Mutating a minibinder against a glucose-subfamily PTS IIA component

The target is the IIA component of a glucose-subfamily PTS system from Anaerostipes.

Target sequence: MALFSKGKEVFGCPMDGEVRPLDETPDRAFADGLLGDGVVIFPSGDKVFAPSAAKVNFTFPTRHAVGLETKSGYEYLIHVGINTNQLKGEGFHIYVEPGDYVNKGQLLLEFDQKLLKEKNLSEATPIVFANVENDNIEVLKAGRVKANEDLMVVKK

Starting binder sequence: MTLKEKLLEALREFTKDIGFSEEQVKEFVEILREIMSGTDNERILRYIHKQLAVDYLIEKRNQ

This is the structural model for those sequences.
Amino acid sequence: MALFSKGKEVFGCPMDGEVRPLDETPDRAFADGLLGDGVVIFPSGDKVFAPSAAKVNFTFPTRHAVGLETKSGYEYLIHVGINTNQLKGEGFHIYVEPGDYVNKGQLLLEFDQKLLKEKNLSEATPIVFANVENDNIEVLKAGRVKANEDLMVVKK
Amino acid sequence: MTLKEKLLEALREFTKDIGFSEEQVKEFVEILREIMSGTDNERILRYIHKQLAVDYLIEKRNQ
Repeated sequence: MALFSKGKEVFGCPMDGEVRPLDETPDRAFADGLLGDGVVIFPSGDKVFAPSAAKVNFTFPTRHAVGLETKSGYEYLIHVGINTNQLKGEGFHIYVEPGDYVNKGQLLLEFDQKLLKEKNLSEATPIVFANVENDNIEVLKAGRVKANEDLMVVKK
Repeated sequence: MTLKEKLLEALREFTKDIGFSEEQVKEFVEILREIMSGTDNERILRYIHKQLAVDYLIEKRNQ
């Protein structure tokens, strides 16, 4: 138990929504796993919470995505919507900066779902681990999931 | 030459080739450098570079 527990880390769901296999992401780079493996969430809410305690490695001026890194070295990306960098930050409010440390469940950003609909942009939100092999990610839930429920277990 | 250095040079050349001023090129290169400083992951670095290339095209088209 203790030995295997050191190799495993539980990640919470970053948002209320429908959790689907990553290959259902309406963007080929995410769907084909080019940025890593994980899941895609079709949100029912407008808030994004940290899946784990982590350092914020990067954000964009467009505020639609955040890169995070756990103390154990897992790097992951949460990308709100598809092609949403085109909004140039409109409709996004981000509460963290590169170099910040966040707790599991901490609010990272909010987004304007109505604006995405008006612009005909998908809200699909991939969460992918860039440095973890596919076989080392276990998805605990699919379908409807609430923010902060246990979603994935990642191991080395 | 590191991947970060290669991506910075690629962005510099791209923005010059499509007609941005020397000051604009410098600004965009510095934005890329700052964002890339948060990670050494090759997949993420290439993604960051691609995201900024799209931003340049959208900005130029909208002006």

All structures and outcomes described here are computed, so they are plausible predictions that no measurement has confirmed.

What does Ile35Gln/Ile58Leu do to the starting binder? It is predicted to be very damaging, and the start remains the working design. Ile35, in the binder's second helix, rests against target Phe58, while Ile58, in the third, has no lasting contact. The mutant cannot be placed reliably on the target. A polar amide may be a poor partner for the aromatic ring, though the two mutations are not tested separately.

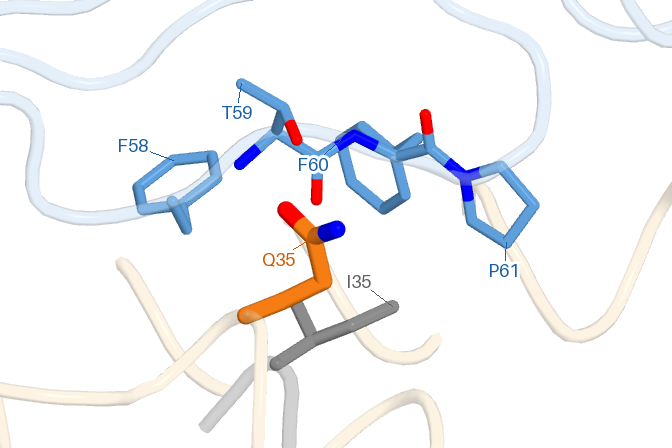
Ile35Gln overlaid on the earlier pose near target Phe58 and Phe60, with the old side chain gray, the new one orange and target residues blue. These views use one predicted model apiece and draw its polar contacts as dashes; the text goes by what most predictions agree on, which may be fewer bonds.

How does Gly38Tyr fare in the loop between those helices? Computed binding goes up, and this mutant becomes the working design. Glycine offers a backbone hydrogen bond to target Asn57, whereas tyrosine lies against Asn57, Pro98 and Gly99, probably helping by covering more surface. Elsewhere, binder Arg43, Tyr47 and Leu52 gain packing against target Ala130, Phe58 and Phe60, respectively, while binder Gln51 loses its packing against target Asn85.

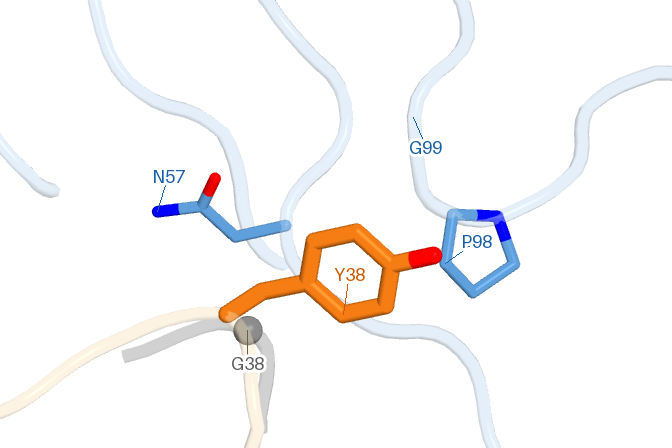
Gly38Tyr beside target Asn57, Pro98 and Gly99.

What follows from Arg43Trp/Lys50Val in the third helix? The pair is predicted to be very harmful. Binder Arg43 lies along target Leu35 and Ala130 and hydrogen-bonds to the latter's backbone, while binder Lys50 has no regular partner on the target. No convincing complex emerges for the mutant. A rigid indole may not fit where a flexible chain does, and valine could also weaken the helix.

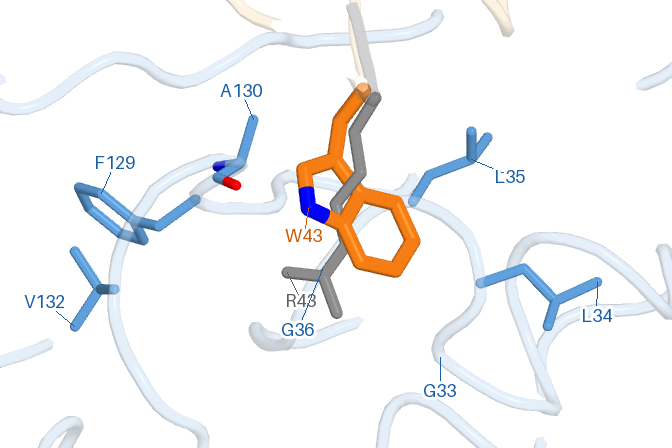
Arg43Trp superimposed on the earlier pose, with target Leu34, Leu35 and Ala130.

What is the effect of Tyr47Phe/Val54Lys? Computed binding goes down sharply, and the binder's placement becomes uncertain. Tyr47, in the third helix, sits among target Leu35, Phe58, Phe60, Leu77 and His79 and hydrogen-bonds to that histidine. Phenylalanine keeps the ring but lacks the hydroxyl, making the lost bond a likely cause. Binder Val54 only grazes target Asn85, but a new charge there may contribute.

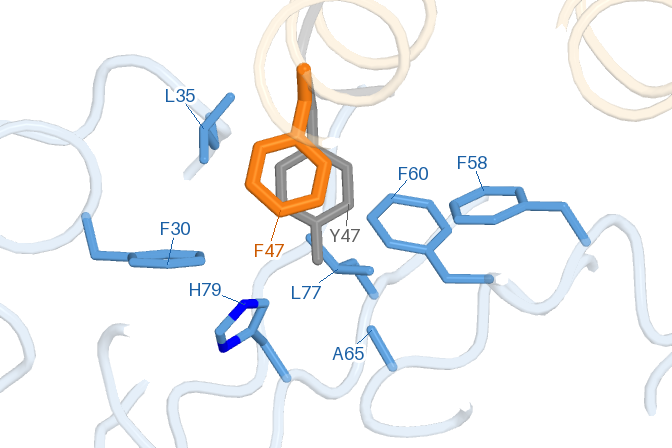
Tyr47Phe among target Leu35, Phe58, Phe60, Leu77 and His79.

And Tyr38Ala/Tyr47Gln? This mutant is predicted to be severely damaging, with no dependable bound arrangement. Alanine removes the binder ring that covers target Asn57, Pro98 and Gly99, and glutamine removes the one in the hydrophobic patch beside target His79. Glutamine can form hydrogen bonds but offers much less nonpolar surface. How the loss divides between the two mutations is unknown.

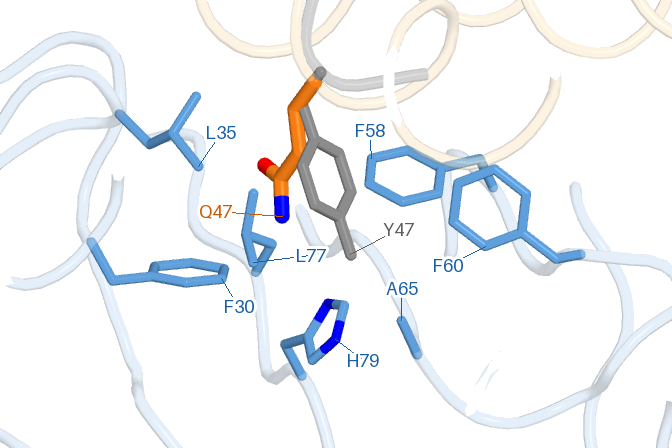
Tyr47Gln laid over the earlier pose, near target Phe58, Phe60 and His79.

What happens with Ile35Phe/Leu52Phe? Computed binding falls steeply. In the working design, binder Ile35 meets target Phe58 and binder Leu52 meets target Phe60, but the mutant has no well-defined position. Although aromatic rings can pair well, these two may be too bulky for the space between the binder's helices and the target. Either alone could be responsible.

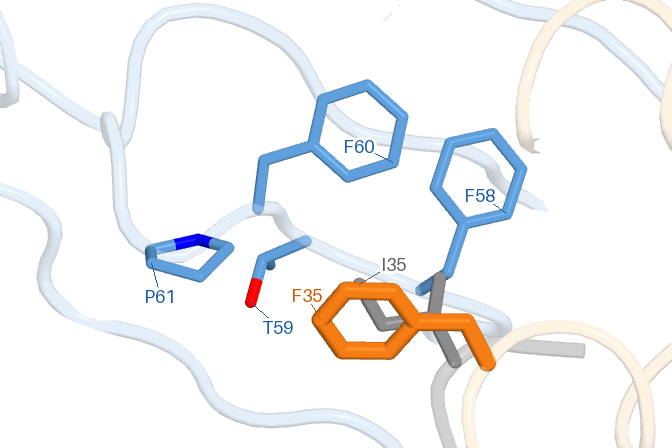
Ile35Phe next to target Phe58, Thr59, Phe60 and Pro61.

How does the binder respond to Arg43Asn/Ile48Gln? The change is predicted to be highly harmful, leaving no trustworthy model of the complex. Asparagine is probably too short to follow binder Arg43 along target Leu35 and Ala130. Binder Ile48, also in the third helix, leans on target Phe58 and Phe60, where a glutamine amide would find little to hydrogen-bond with. Both explanations remain possible.

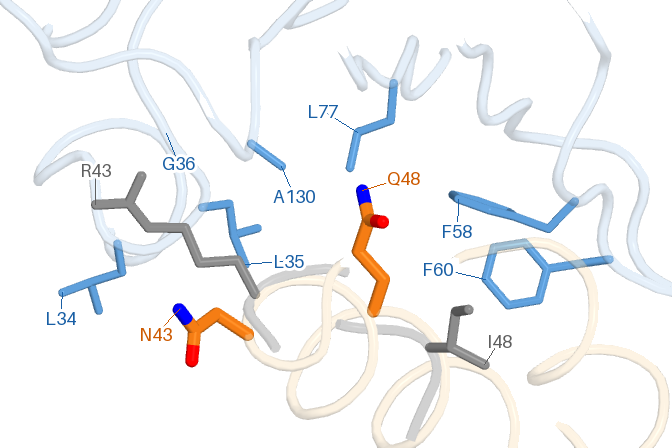
Arg43Asn/Ile48Gln overlaid on the earlier pose, with target Leu35, Phe58, Phe60 and Ala130.

What does Glu59Met do, near the end of the third helix? Computed binding goes down a long way, and no clear binding mode remains. Binder Glu59 only brushes target Lys88, so the contacts do not explain a loss this large. Longer-range attraction between the opposite charges may matter, or an exposed methionine may suit the binder poorly.

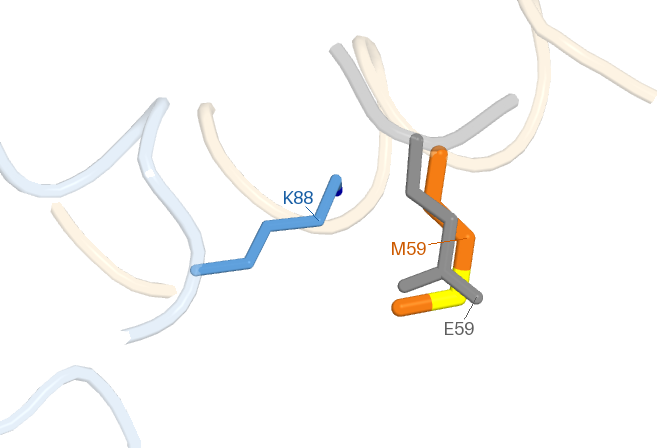
Glu59Met with target Lys88.

What comes of Tyr47His on its own? It is predicted to be very damaging, and the binder no longer settles in a definite place. Histidine is aromatic and can hydrogen-bond, but it is shorter and more polar than tyrosine. It probably cannot both fill the patch formed by target Leu35, Phe58, Phe60 and Leu77 and reach His79. This single mutation shows that binder position 47 is sensitive in itself.

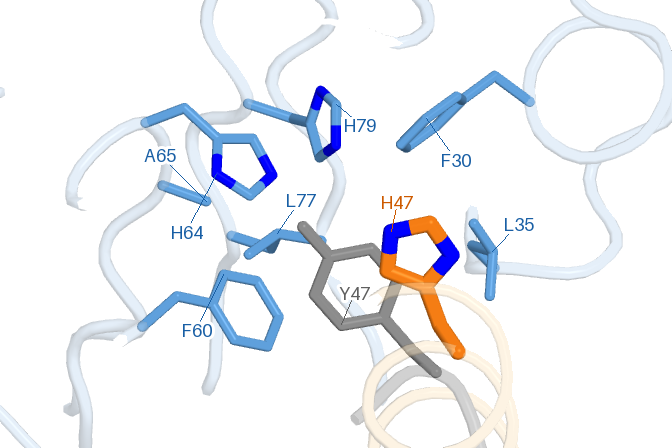
Tyr47His amid target Leu35, Phe60, Leu77 and His79.

How does Lys26Asn/Ile35Thr in the second helix turn out? It is predicted to be advantageous, and both mutations join Gly38Tyr in the working design. Binder residue 26 has no persistent target contact before or after. At binder position 35, the contact moves from target Phe58 to Phe60. Threonine is branched like isoleucine but smaller, which may ease the fit beside these rings, although the gain cannot be assigned to either mutation alone.

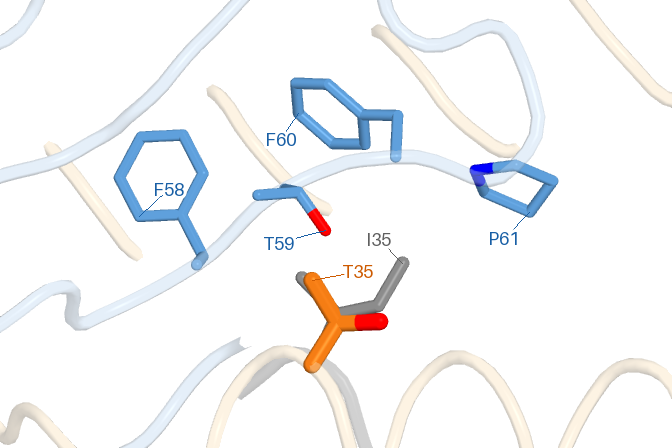
Ile35Thr beside target Phe58, Thr59, Phe60 and Pro61.

What about Gln51His in the third helix? Computed binding drops heavily, with no reliable placement for the mutant. Binder Gln51 lies against target Phe60, hydrogen-bonds to target His64 and bonds through its own backbone to target Asn85. Histidine also carries a donor and an acceptor, but its stiff ring may not present them where the flexible glutamine does.

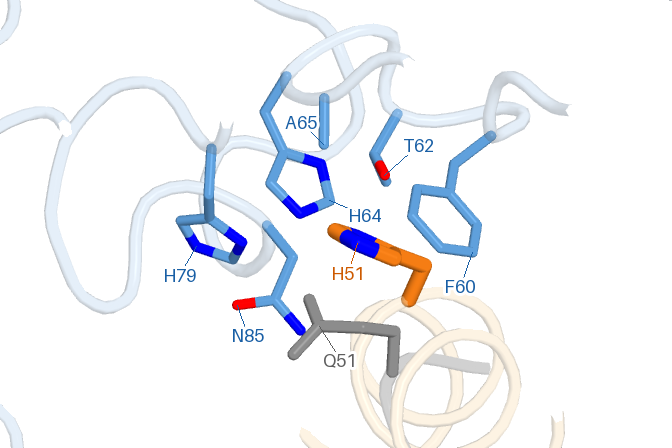
Gln51His superimposed on the earlier pose, near target Phe60, His64 and Asn85.

Where does Gln24Glu/Asp55Ser lead? The pair is predicted to be helpful and is carried into the working design. Binder residue 24, in the second helix, has no steady partner on the target in either form. In the third helix, Ser55 keeps the hydrogen bond that aspartate makes to target Asn85, and a backbone bond from binder Gln51 to Asn85 shows up as a gain in this comparison. A small, neutral side chain may let the helix sit closer, but the added charge at position 24 could also play a part.

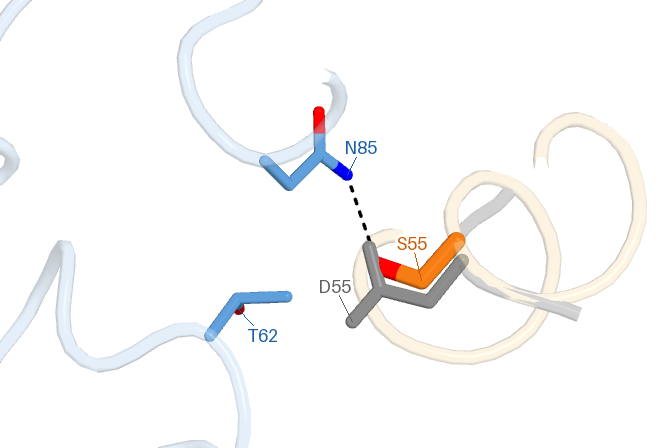
Asp55Ser with target Thr62 and Asn85.

What does Arg43Lys change? It is predicted to be tolerated, with about the same result, so the working design keeps arginine. Binder Arg43 contacts target Leu35 and Ala130 and hydrogen-bonds to the backbones of target Leu34 and Ala130. Lysine retains only the Leu35 contact. This suggests that a long, flexible, positive side chain matters more here than those particular bonds.

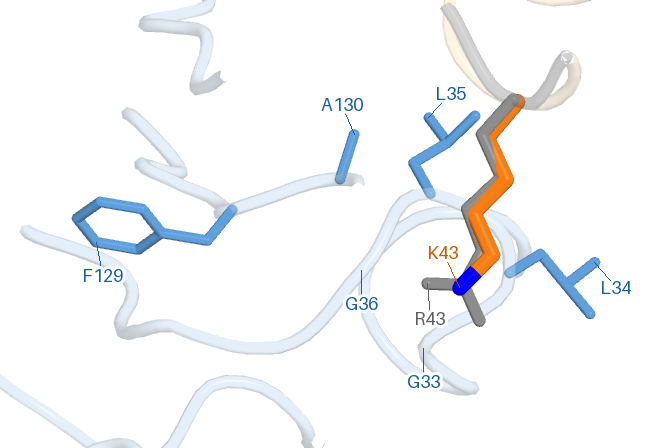
Arg43Lys alongside target Leu34, Leu35 and Ala130.

How does Gln51Asp compare with the working design? It is predicted to be strongly harmful, and the complex becomes ill-defined. Aspartate is a carbon shorter than glutamine and negatively charged. It may fall short of the hydrogen bond to target His64 while placing a charge against target Phe60, where shedding water would be costly.

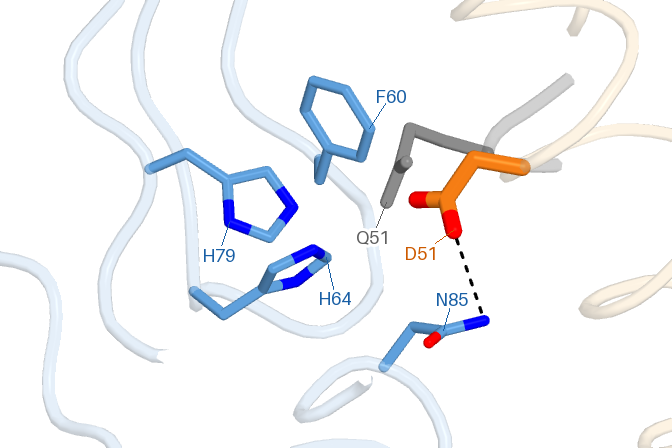
Gln51Asp near target Phe60, His64, His79 and Asn85.

What is the result of Ile48Met/Val54Pro? Computed binding goes far down. Binder Met48 still meets target Phe58 and Phe60, while Pro54 loses valine's faint contact with target Asn85. Binder Ser55 also loses its bond to Asn85, binder Ile44 leaves target Glu75, and binder Thr35 moves from target Phe60 to Phe58. Proline lacks the backbone hydrogen a helix needs and may distort this one, though methionine cannot be ruled out.

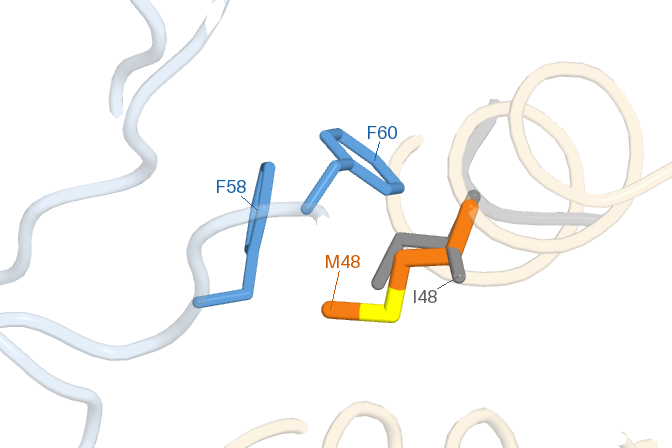
Ile48Met against target Phe58 and Phe60.

And what of Ile31Val/Tyr38Lys? The pair is predicted to be harmless but brings no clear gain, and it is not kept. In the binder's second helix, Val31 rests on target Pro61, which isoleucine only skims. Binder Lys38 covers target Asn57, Pro98 and Gly99 as tyrosine does. Its long carbon chain seems able to stand in for the ring, unless the valine is offsetting a loss.

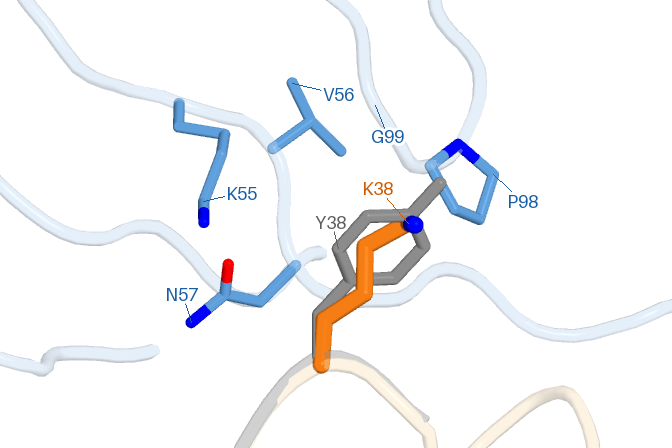
Tyr38Lys beside target Lys55, Asn57, Pro98 and Gly99.

What does Gln51Met bring? It is predicted to be very damaging. Methionine keeps the contact with target Phe60 and reaches Leu35, Leu77 and His79, but the bonds to target His64 and Asn85 disappear and the binder shifts. Binder Glu27 gains a salt bridge to target Lys88, and binder Glu34 and Thr35 meet target Pro61 and Phe58, respectively. Meanwhile, binder Tyr38 leaves target Asn57 and Gly99, and binder Thr39 loses its bond to target Glu75. Glutamine's polar tip apparently helps hold the interface in register.

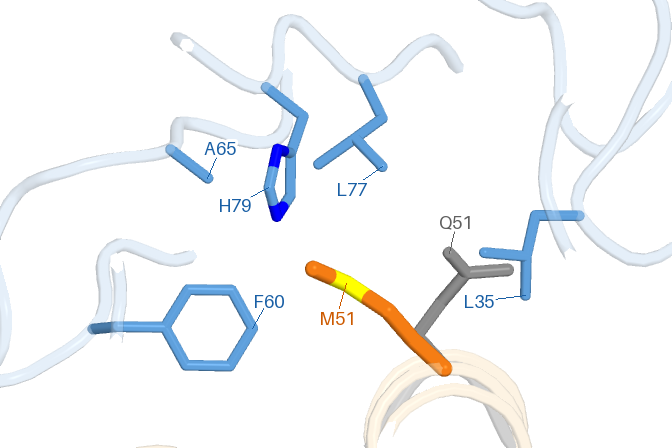
Gln51Met with the old binder laid onto the new pose, among target Leu35, Phe60, Leu77 and His79.

How does the loop take Tyr38Ile? Computed binding goes down markedly, and no credible bound position is found. Tyrosine's contacts with target Asn57, Pro98 and Gly99 are unlikely to be the whole story, since the starting binder docks with glycine here. Unlike glycine, tyrosine or lysine, isoleucine branches right beside the backbone, which may disfavor the shape this loop needs.

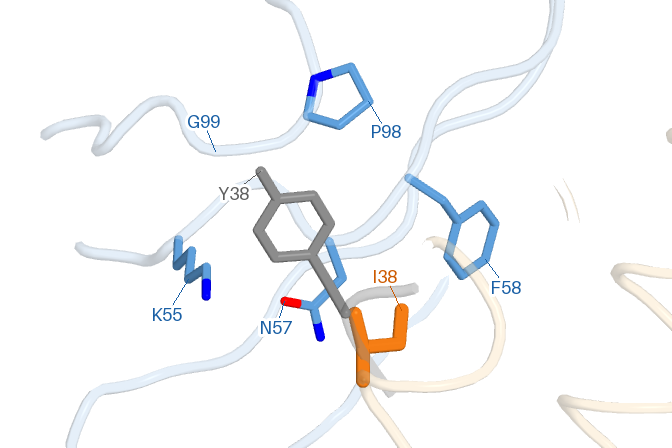
Tyr38Ile near target Asn57, Pro98 and Gly99.

What happens with Tyr47Trp/Ile48Gly? The combination is predicted to be severely harmful, leaving the binding mode unresolved. Tryptophan is larger than tyrosine and lacks its hydroxyl for target His79. Glycine removes the binder side chain that touches target Phe58 and Phe60, and it tends to loosen helices. Either mutation could disrupt the center of the interface.

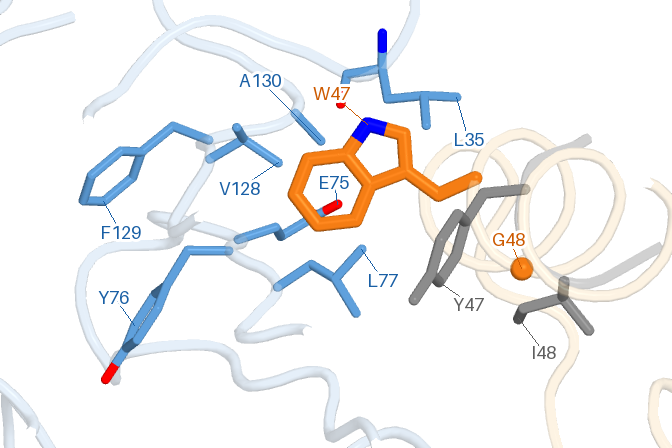
Tyr47Trp/Ile48Gly with target Leu35, Glu75, Leu77 and Ala130.

The best design overall is Gln24Glu/Lys26Asn/Ile35Thr/Gly38Tyr/Asp55Ser. Its computed binding is far better than that of the start, and its interface is predicted with confidence.

Final binder sequence: MTLKEKLLEALREFTKDIGFSEEEVNEFVEILRETMSYTDNERILRYIHKQLAVSYLIEKRNQ

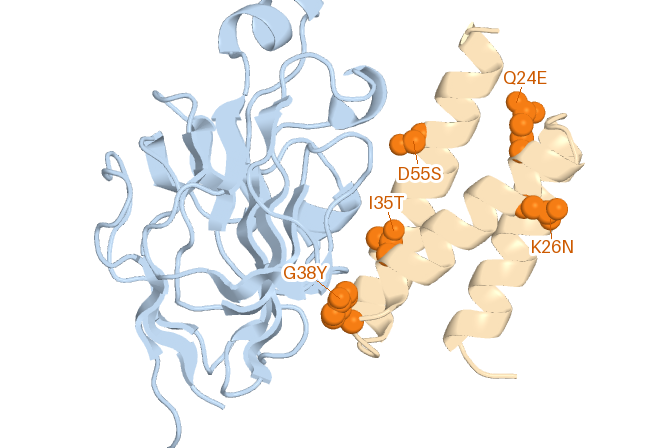
The whole final complex, with the target pale blue, the binder pale orange and the side chains that differ from the start as orange spheres.

The predictions favor a binder that lays a helix across the target's hydrophobic patch of Leu35, Phe58, Phe60 and Leu77 and makes hydrogen bonds around its edge. On the binder, they favor tyrosine at position 47, which fills the patch and bonds to target His79, and glutamine at 51, which links to target His64 and Asn85. Aliphatic binder residues Ile44, Ile48 and Leu52 complete the cover over the two phenylalanines.

Around this center, the favored binder has arginine or lysine at 43 and tyrosine, or perhaps lysine, at 38, with Thr39 bonding to target Glu75. Compact threonine at 35 and serine at 55 also appear suitable, though each arrives with a second mutation. The predictions argue against histidine at 47, histidine, aspartate or methionine at 51, isoleucine at 38 and methionine at 59. Less certainly, because the evidence comes from paired mutations, they discourage other replacements of Tyr47, added rings at 35, 43 or 52, glutamine against the target's phenylalanines at 35 or 48, and proline or glycine within the binding helix.